# Fitting an antibody to the loops of an L,D-transpeptidase

How can one binder satisfy a surface that mixes exposed hydrophobic side chains, amides and acids? Covering the first must not leave the others buried without partners. That is the problem at this loop-rich site on an L,D-transpeptidase catalytic domain-containing protein from Pseudonocardia.

Target: MLIAPVAQAAPGAAGAAQPAGGSTSLVEGTPCTVTAKACVDLTSRQAWLITDGKVDGGPVPMMPGAPDQPTPVGTFHVQWKDPHHVNTLNQSMPWSVFFADGGVAFHEGSLQRYSAGCVHLTDADAQHYYETLQVGDEVQVH

Starting antibody Fv: VH: QVQLVQSGAEVKKPGASVKVSCKASGYTFTDYYINWVRQAPGQGLEWMGLIDAEDGDTNYAQKLQGRVTMTTDTSTSTAYMELRSLRSDDTAVYYCARDKYPYGLGYWGQGTLVTVSS VL: DIQMTQSPSSLSASVGDRVTITCKASQNIHNFLGWYQQKPGKAPKRLIYSASRLDSGVPSRFSGSGSGTEFTLTISNLQPEDFATYYCQQLFKLPKTFGQGTKLEIK

This is the structural model for those sequences.
């Protein structure tokens, strides 16, 4: 069927992703380890906020990138934030929290259609993620 | 293989219009934006604008606003750029390029020379 | 608009040399920067994306570095096919402005 070519042949985890930490305890109810501040599960299409190794927000629904434009898997850190970002496709990205190279962020967006790699949240959840996550916070994507 | 094949060279008089085509193949046309970039003889690259192949949404460089129209035909996987009210300083090679946000322009057409002579 | 200033505008070098081309942005563009090579009569070819990531099929003698407002393209062990014009492009805000280019000529 449709498998769009990876156009630029860029590595899938082109950002500073590290291997998933294998020895640390998981946060109950999530696939993430206790050092995470945000946790994303691509299979269940859920996300959580984590404080001190415990879920303190979620699960909430999210929509990731399509299989041919996947959201990168791994461990990342919040790079910068912008509540009113407009990208170079002239698309609004409200409440953006950027965490991986390649312009990957949490932001408000459709939960009905795949993104181009970002983690779409409802407006309320995106605003909450923006207000909670800080630059340097660990984001795990599974 | 991703390919972008552009229409042939054009010679125009000042005041005329030109419409350059860019036929895409080797990928799902509606999944990507198309950018247009021009290059006057001996000069650098100038970004002209982009179009979303899915819904036709556009953004144009301000200096060209009002003179340029970018469109697509999804049934033929073809993007178009029309430049109106041509002037001699519009003489350039016009390129289409596939945009992979945010990595930039990884696939380019071969270019179309448009010569505007008075 | 974000202005991109390349330097030098041209340089001469010999096969085997190491050269550095710089690109300066008028405001923070994080790592949203691409490098392109263009030979006469040909379309540009992307070399580097995300400031430092090598595109597929690009020789490892090319490298990119920098973030924020200052960026470099380094070409080690210059080969005859590397004599071309090089452009940076910011990819952070519309319009996606290019630098003015750097022409690399054989000495």
């Amino acid at each position: 069927m449709l498998i769009a070519p990876v156009a630029q042949a860029a590595p899938g985890a082109a950002g500073a992703a590290q291997p998933a930490g294998g020895s640390t305890s998981l946060v109950e109810g999530t696939p993430c380890t206790v050092t995470a501040k945000a946790c994303v599960d691509l299979t269940s299409r859920q996300a959580w906020l984590i404080t001190d190794g415990k879920v303190d927000g979620g699960p909430v629904p999210m929509m990731p990138g399509a299989p041919d434009q996947p959201t990168p898997v791994g461990t990342f850190h919040v790079q910068w934030k912008d509540p009113h970002h407009v990208n170079t496709l002239n698309q609004s990205m409200p409440w953006s929290v950027f965490f991986a190279d390649g312009g990957v962020a949490f932001h408000e967006g459709s939960l009905q259609r795949y993104s181009a790699g970002c983690v779409h949240l409802t407006d309320a959840d995106a605003q909450h993620y923006y207000e909670t996550l800080q630059v340097g916070d660990e984001v795990q994507v599974h | 293989q991703v390919q972008l094949v552009q229409s042939g060279a054009e010679v125009k008089k000042p005041g005329a219009s030109v419409k350059v085509s860019c036929k895409a193949s080797g990928y799902t046309f509606t999944d990507y934006y198309i950018n247009w970039v021009r290059q006057a003889p001996g000069q650098g690259l100038e970004w002209m604008g982009l179009i979303d192949a899915e819904d036709g949404d556009t953004n144009y460089a301000q200096k060209l606003q009002g003179r340029v129209t970018m469109t697509t035909d999804t049934s033929t996987s073809t993007a178009y750029m029309e430049l109106r009210s041509l002037r001699s300083d519009d003489t350039a090679v016009y390129y289409c390029a596939r945009d992979k946000y945010p990595y930039g322009l990884g696939y380019w057409g071969q270019g179309t020379l448009v010569t505007v002579s008075s | 608009d974000i202005q991109m200033t390349q330097s030098p505008s041209s340089l001469s070098a010999s096969v085997g040399d190491r050269v550095t081309i710089t690109c300066k942005a008028s405001q923070n563009i994080h790592n949203f920067l691409g490098w392109y090579q263009q030979k006469p009569g040909k379309a540009p070819k992307r070399l580097i994306y995300s400031a430092s990531r090598l595109d597929s099929g690009v020789p490892s003698r090319f490298s990119g570095s920098g973030s924020g407002t200052e960026f470099t393209l380094t070409i080690s062990n210059l080969q005859p096919e590397d004599f071309a014009t090089y452009y940076c492009q910011q990819l952070f805000k519309l319009p996606k402005t290019f630098g003015q280019g750097t022409k690399l000529e054989i000495k």

All structures and binding outcomes here are predicted, not measured. Numbering runs sequentially along each chain, and binder residues are marked heavy or light. Each design is compared with the working design, the best so far.

## Heavy Asn59Thr, Asp99His, Tyr101Gln; light Phe92Leu

Problem: Heavy Asn59 rests on target Asn90, heavy Asp99 grazes Thr88 and Leu89, and heavy Tyr101 covers Asn87 and Leu89. Light Phe92 meets target Trp80 and His85. Verdict on these four mutations?

Solution: Predicted to be detrimental. No reliable pose emerges. Losing two aromatic rings may matter, but no mutation is isolated.

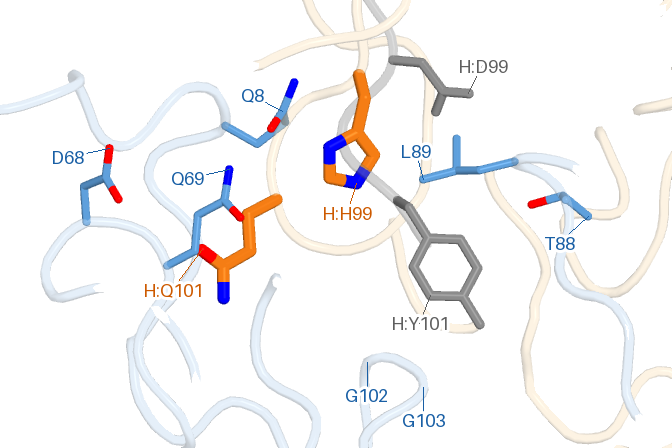
Heavy Tyr101Gln and Asp99His overlaid on the earlier pose near target Thr88 and Leu89, with old side chains gray, new ones orange and target residues blue. Each close-up shows one of several predicted models, with close polar atoms joined by dashes; the text counts only contacts that most of the models share.

## Heavy Tyr101Phe

Problem: Heavy Tyr101, in CDR-H3, lies against target Asn87 and Leu89. If you removed just its hydroxyl, what would you anticipate?

Solution: A steep predicted decline, with no dependable pose. The hydroxyl seems important here, though the starting contacts do not show why.

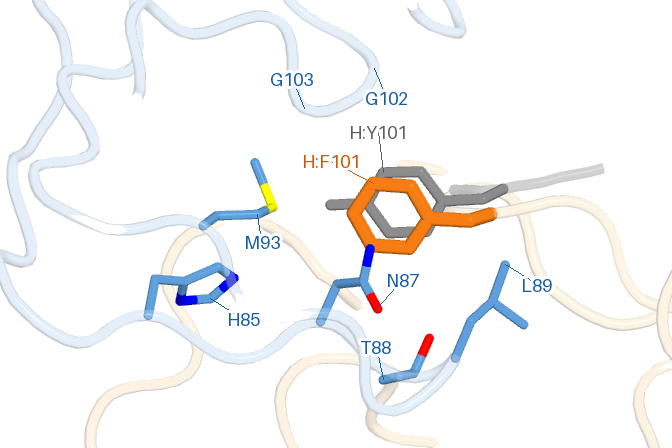
Heavy Tyr101Phe near target Asn87, Leu89 and Gly103.

## Heavy Thr58His, Asp99Phe; light Leu91Thr, Phe92Trp

Problem: Heavy Thr58 brushes target Asn90, heavy Asp99 grazes Thr88 and Leu89, and light Leu91 skims Thr88. Light Phe92 meets target Trp80 and His85. Do these mutations help, hinder or neither?

Solution: Neither, by prediction. Heavy Phe99 packs against target Thr88 and Leu89, light Trp92 also reaches Phe98, and light Thr91's backbone hydrogen-bonds to Thr88. Lost polar links to target Gln91 and Asp101 may offset these gains.

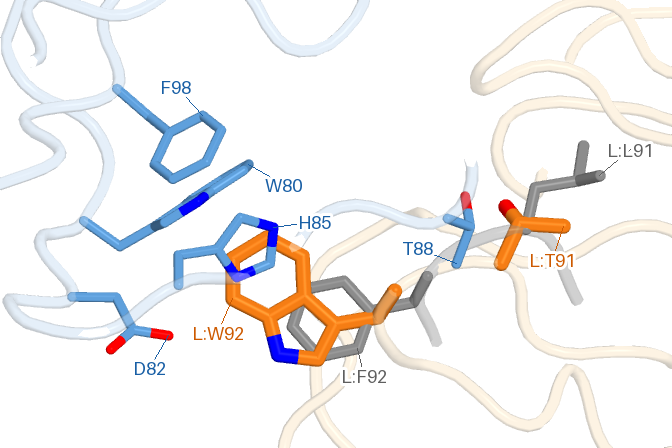
Light Phe92Trp and Leu91Thr near target Trp80, His85, Thr88 and Phe98.

## Light Ser52Arg

Problem: Light Ser52, in CDR-L2, has no steady target contact. Verdict on Ser52Arg?

Solution: Detrimental in the model. The arginine forms a salt bridge with target Asp101, so the contacts do not explain the drop.

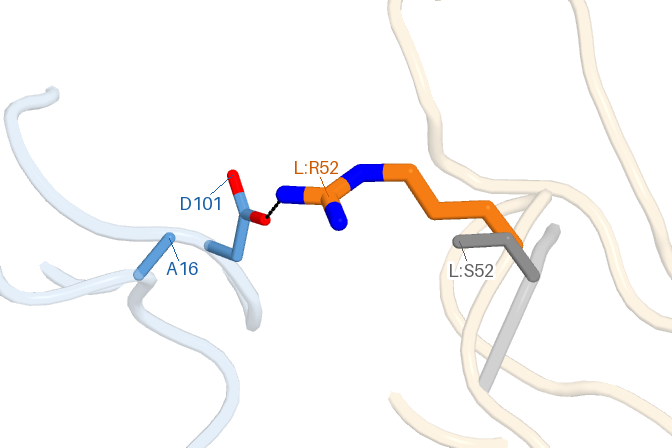
Light Ser52Arg beside target Asp101.

## Heavy Thr28Tyr, Leu50Asp, Lys100Leu; light Phe92Met

Problem: Heavy Thr28 has no steady contact, heavy Leu50 skims target Thr88 and Leu89, and heavy Lys100 brushes Asp68 and Gln69. Light Phe92 meets target Trp80 and His85. What would you expect from these mutations?

Solution: A large predicted decline, without a credible pose. Placing an acid beside target Leu89 is one possible cause among several.

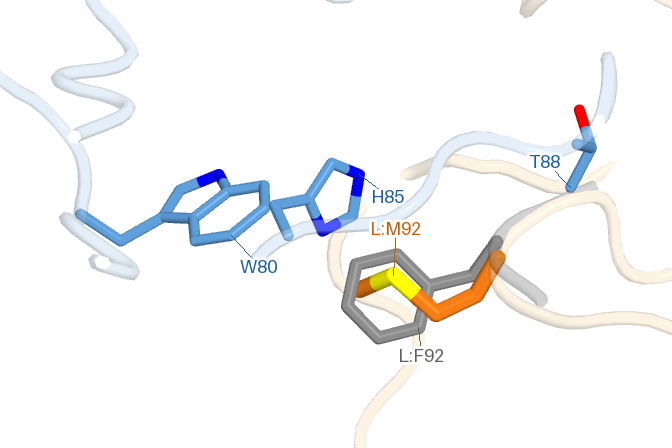
Light Phe92Met overlaid on the earlier pose near target Trp80 and His85.

## Heavy Tyr33Phe

Problem: Heavy Tyr33, in CDR-H1, covers target Leu89 and hydrogen-bonds to its backbone and to Gln91. Is Tyr33Phe a help or a hindrance?

Solution: Neither, computationally. The pose shifts and both bonds vanish, but the ring stays on target Leu89, suggesting that packing matters more.

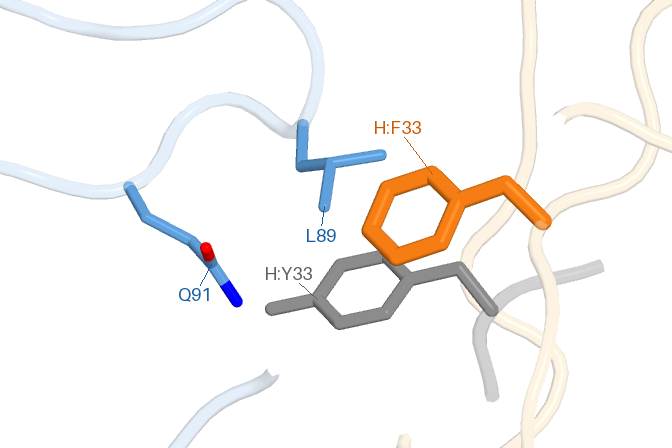
Heavy Tyr33Phe beside target Leu89 and Gln91.

## Light Tyr49Trp

Problem: Light Tyr49, a framework residue, makes no lasting target contact. Verdict on Tyr49Trp?

Solution: Predicted to be neutral. In a shifted pose, tryptophan reaches target Gly102 while heavy Tyr103 leaves it, perhaps an even trade.

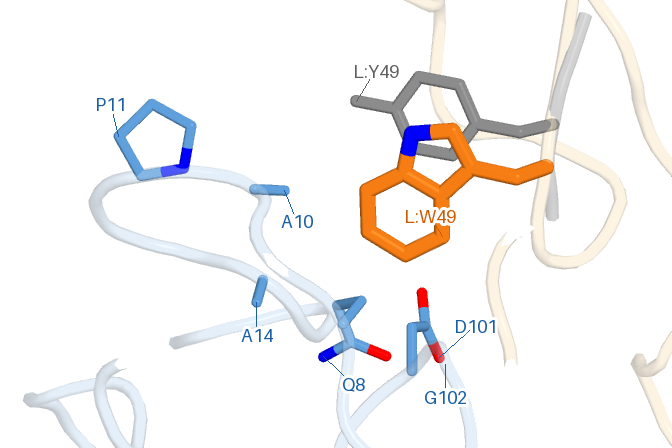
Light Tyr49Trp near target Asp101 and Gly102.

## Heavy Asp99Pro, Lys100Glu, Tyr101Phe, Tyr103Phe

Problem: In CDR-H3, heavy Asp99 grazes target Thr88 and Leu89, and heavy Lys100 brushes Asp68 and Gln69. Heavy Tyr101 covers target Asn87 and Leu89, and heavy Tyr103 touches Gly102. What would these mutations do?

Solution: Predicted binding falls sharply, and the pose is uncertain. Heavy Tyr101Phe, already costly alone, could be enough to explain it.

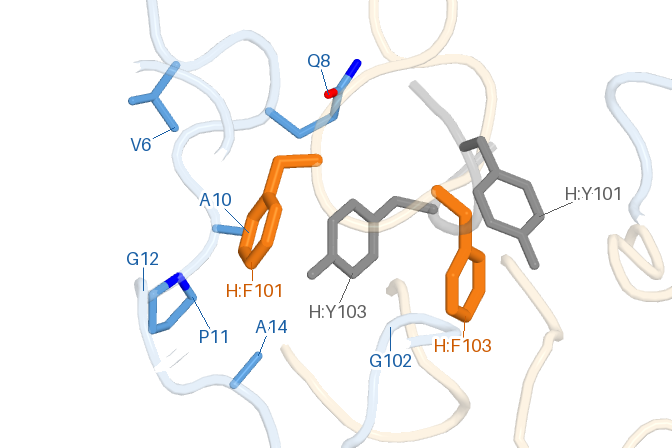
Heavy Tyr101Phe and Tyr103Phe overlaid on the earlier pose near target Gly102.

## Heavy Asp31Tyr, Lys100Thr, Tyr101Leu

Problem: Heavy Asp31 sits near the like-charged target Asp68, heavy Lys100 brushes Asp68 and Gln69, and heavy Tyr101 covers Asn87 and Leu89. Help, hindrance or neither?

Solution: A major predicted hindrance, with no settled pose. Losing the tyrosine may outweigh any relief of charge repulsion.

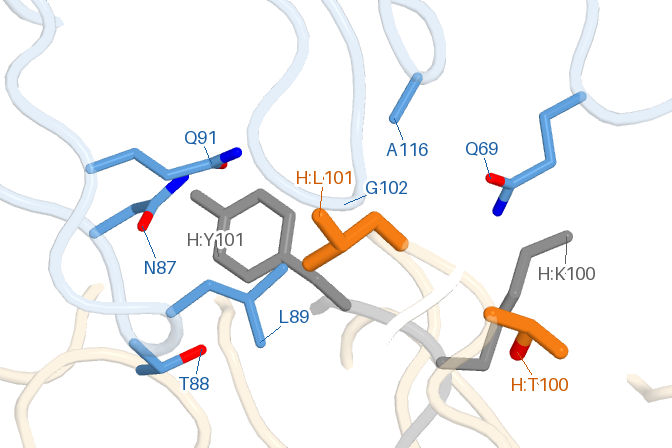
Heavy Tyr101Leu and Lys100Thr near target Gln69, Asn87 and Leu89.

## Light Ser56Phe, Leu94Thr, Lys96Tyr

Problem: Light Ser56 has no steady contact. In CDR-L3, light Leu94 and Lys96 flank target Thr88, with the leucine also touching Asn90. Verdict on this trio?

Solution: Highly detrimental, by prediction. No trustworthy pose appears, possibly because packing around target Thr88 is disturbed.

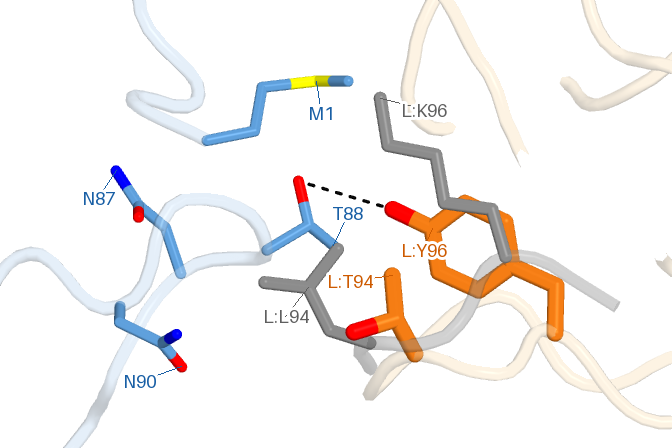
Light Leu94Thr and Lys96Tyr near target Thr88 and Asn90.

## Heavy Tyr33Leu

Problem: Heavy Tyr33 covers target Leu89 and bonds to its backbone and to Gln91. If you tried leucine, what would you anticipate?

Solution: A large computed decline, with no reliable pose. Since phenylalanine is tolerated, this position probably needs a flat ring rather than just a hydrophobic group.

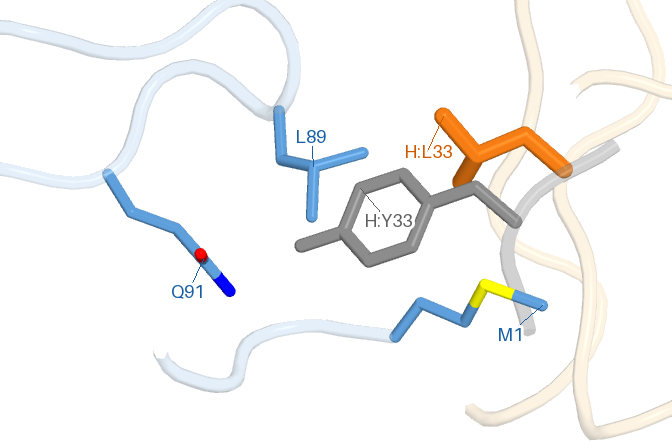
Heavy Tyr33Leu near target Leu89 and Gln91.

## Heavy Tyr27Val, Tyr101Ile; light Leu94Lys

Problem: Heavy Tyr27 has no steady contact, heavy Tyr101 covers target Asn87 and Leu89, and light Leu94 touches Thr88 and Asn90. Do these mutations help or hinder?

Solution: They are predicted to hinder greatly, leaving the pose unresolved. Two packing residues change together, so either could be responsible.

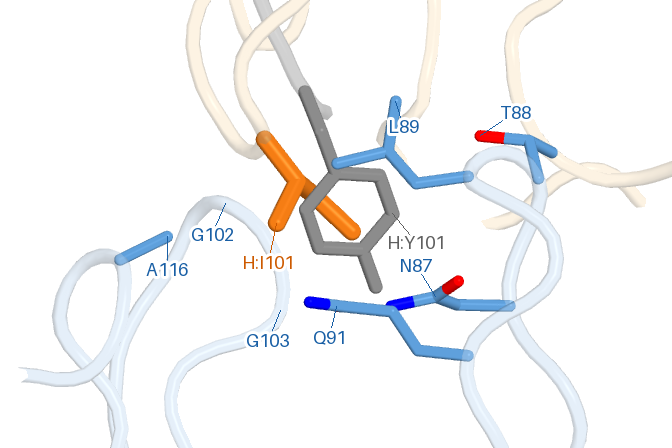
Heavy Tyr101Ile near target Asn87 and Leu89.

## Light Leu91Asp

Problem: Light Leu91, in CDR-L3, only skims target Thr88. Verdict on Leu91Asp?

Solution: Strongly beneficial in the model, and this becomes the working design. The pose shifts, and aspartate packs against target Thr88, hydrogen-bonding through both backbone and side chain. Light Arg53 loses its salt bridge to target Asp101, while heavy Asp31 escapes Asp68. A small hydrogen-bond acceptor plausibly suits threonine's hydroxyl, though the repositioning may matter as much.

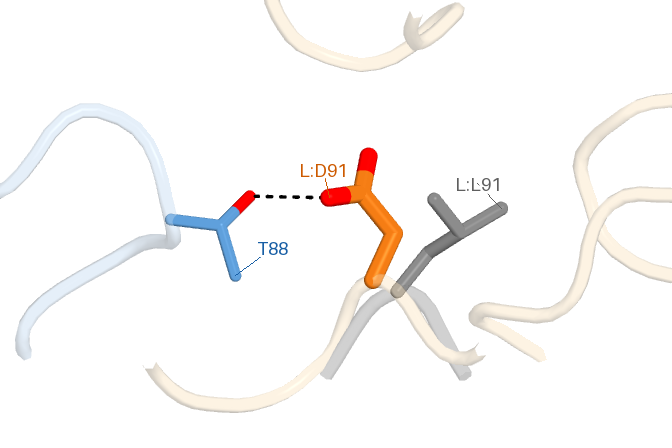
Light Leu91Asp beside target Thr88.

## Heavy Tyr101Phe with light Asp91 in place

Problem: Heavy Tyr101 now packs against target Asn87, Leu89, Met93 and Gly103. It bonds to Gly103's backbone and, through its own backbone, to Gln69. What would you expect from Tyr101Phe here?

Solution: A steep predicted decline. Phenylalanine keeps most contacts but loses target Met93 and the bond to Gly103. The hydroxyl probably anchors the ring while it occupies this spot.

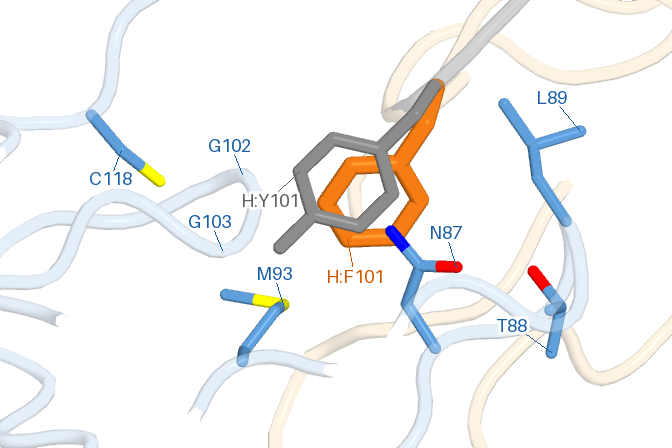
Heavy Tyr101Phe among target Asn87, Leu89, Met93 and Gly103.

## Heavy Asp99Glu, Tyr101Arg; light Phe32Leu, Leu94Tyr

Problem: Heavy Asp99 touches target Leu89, and heavy Tyr101 nestles among Asn87, Leu89, Met93 and Gly103. Light Phe32 covers target Trp80 and Gly103, and light Leu94 meets Thr88 and Asn90. Help, hindrance or neither?

Solution: A large predicted hindrance. The pose shifts and heavy Arg101 moves to target Gln69, Pro70 and Ala116. Light Leu32 loses target Gly103, and light Asp91 loses its backbone bond to Thr88. These losses may outweigh a new salt bridge from heavy Glu54 to target Arg113.

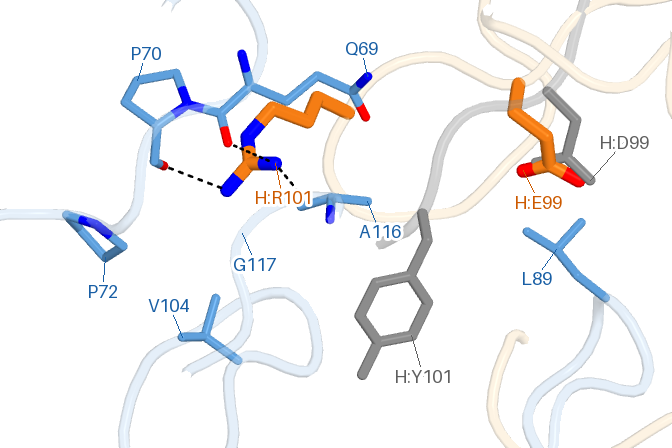
Heavy Tyr101Arg and Asp99Glu near target Gln69, Pro70, Leu89 and Ala116, with the old binder overlaid on the new pose.

## Heavy Tyr33Phe, Tyr101Phe, Tyr103Pro; light Ser52Arg

Problem: Heavy Tyr33 covers target Leu89 and bonds to Gln91, heavy Tyr101 bonds to Gly103 beside Asn87 and Leu89, and heavy Tyr103 touches Gln69. Light Ser52 has no steady contact. Verdict on this combination?

Solution: Predicted to be beneficial, so all four carry forward. In a shifted pose, heavy Phe101 moves onto target Gln69 and Pro70, heavy Pro103 meets Gly102, and heavy Lys100 packs against Leu89 and Ala116. Heavy Phe33 stays on target Leu89, and light Arg52 pairs with Asp101. The relocated heavy Phe101 may no longer need a hydroxyl, but no single mutation can take credit.

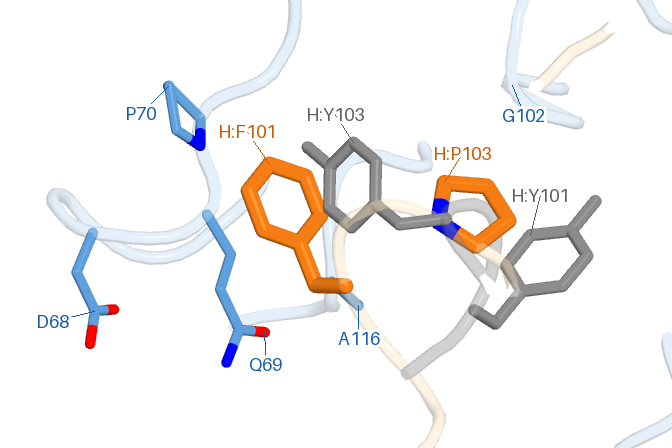
Heavy Tyr101Phe and Tyr103Pro near target Gln69, Pro70 and Gly102, with the old binder overlaid on the new pose.

## Heavy Asn59Gln; light Tyr49Phe, Lys96Pro

Problem: Heavy Asn59, in CDR-H2, rests on target Asn90, light Tyr49 has no steady contact, and light Lys96 touches Thr88. What would you anticipate from these mutations?

Solution: A predicted improvement, and all three are kept. Heavy Gln59 stays on target Asn90, while light Phe49 and Pro96 make no steady contact. Light Asp91 retains only its backbone bond to target Thr88. The contacts do not account for the gain.

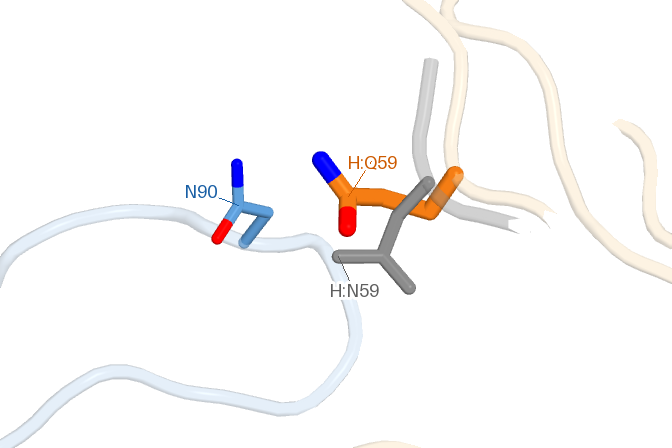
Heavy Asn59Gln beside target Asn90.

## What this target wants

This last design is the best overall, with a confidently modelled interface and far better predicted binding than the start.

Final sequence: VH: QVQLVQSGAEVKKPGASVKVSCKASGYTFTDYFINWVRQAPGQGLEWMGLIDAEDGDTQYAQKLQGRVTMTTDTSTSTAYMELRSLRSDDTAVYYCARDKFPPGLGYWGQGTLVTVSS VL: DIQMTQSPSSLSASVGDRVTITCKASQNIHNFLGWYQQKPGKAPKRLIFSARRLDSGVPSRFSGSGSGTEFTLTISNLQPEDFATYYCQQDFKLPPTFGQGTKLEIK

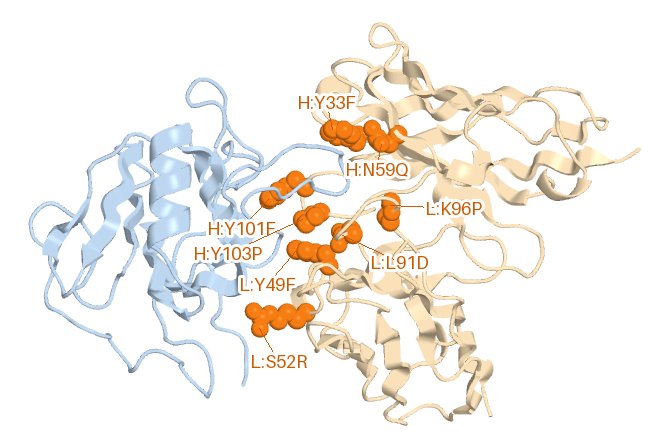
The final complex, with the target pale blue, the binder pale orange and mutated side chains as orange spheres.

The predictions favor an aromatic ring at heavy 33 over target Leu89, and a small acidic residue at light 91 beside target Thr88. The best design also keeps light Phe32 and Phe92 around target Trp80, and light Leu94 against Thr88 and Asn90. Charges pair up around this packing: light Arg52 and Arg53 with target Asp101, and heavy Glu54 with Arg113.

Heavy 101 fares best as an aromatic residue. Tyrosine is favored beside target Asn87 and Leu89, while phenylalanine succeeds only with companion mutations and a move toward Gln69 and Pro70.

The predictions argue against leucine at heavy 33, removing heavy Tyr101's hydroxyl on its own, and assuming that an extra salt bridge or contact must help.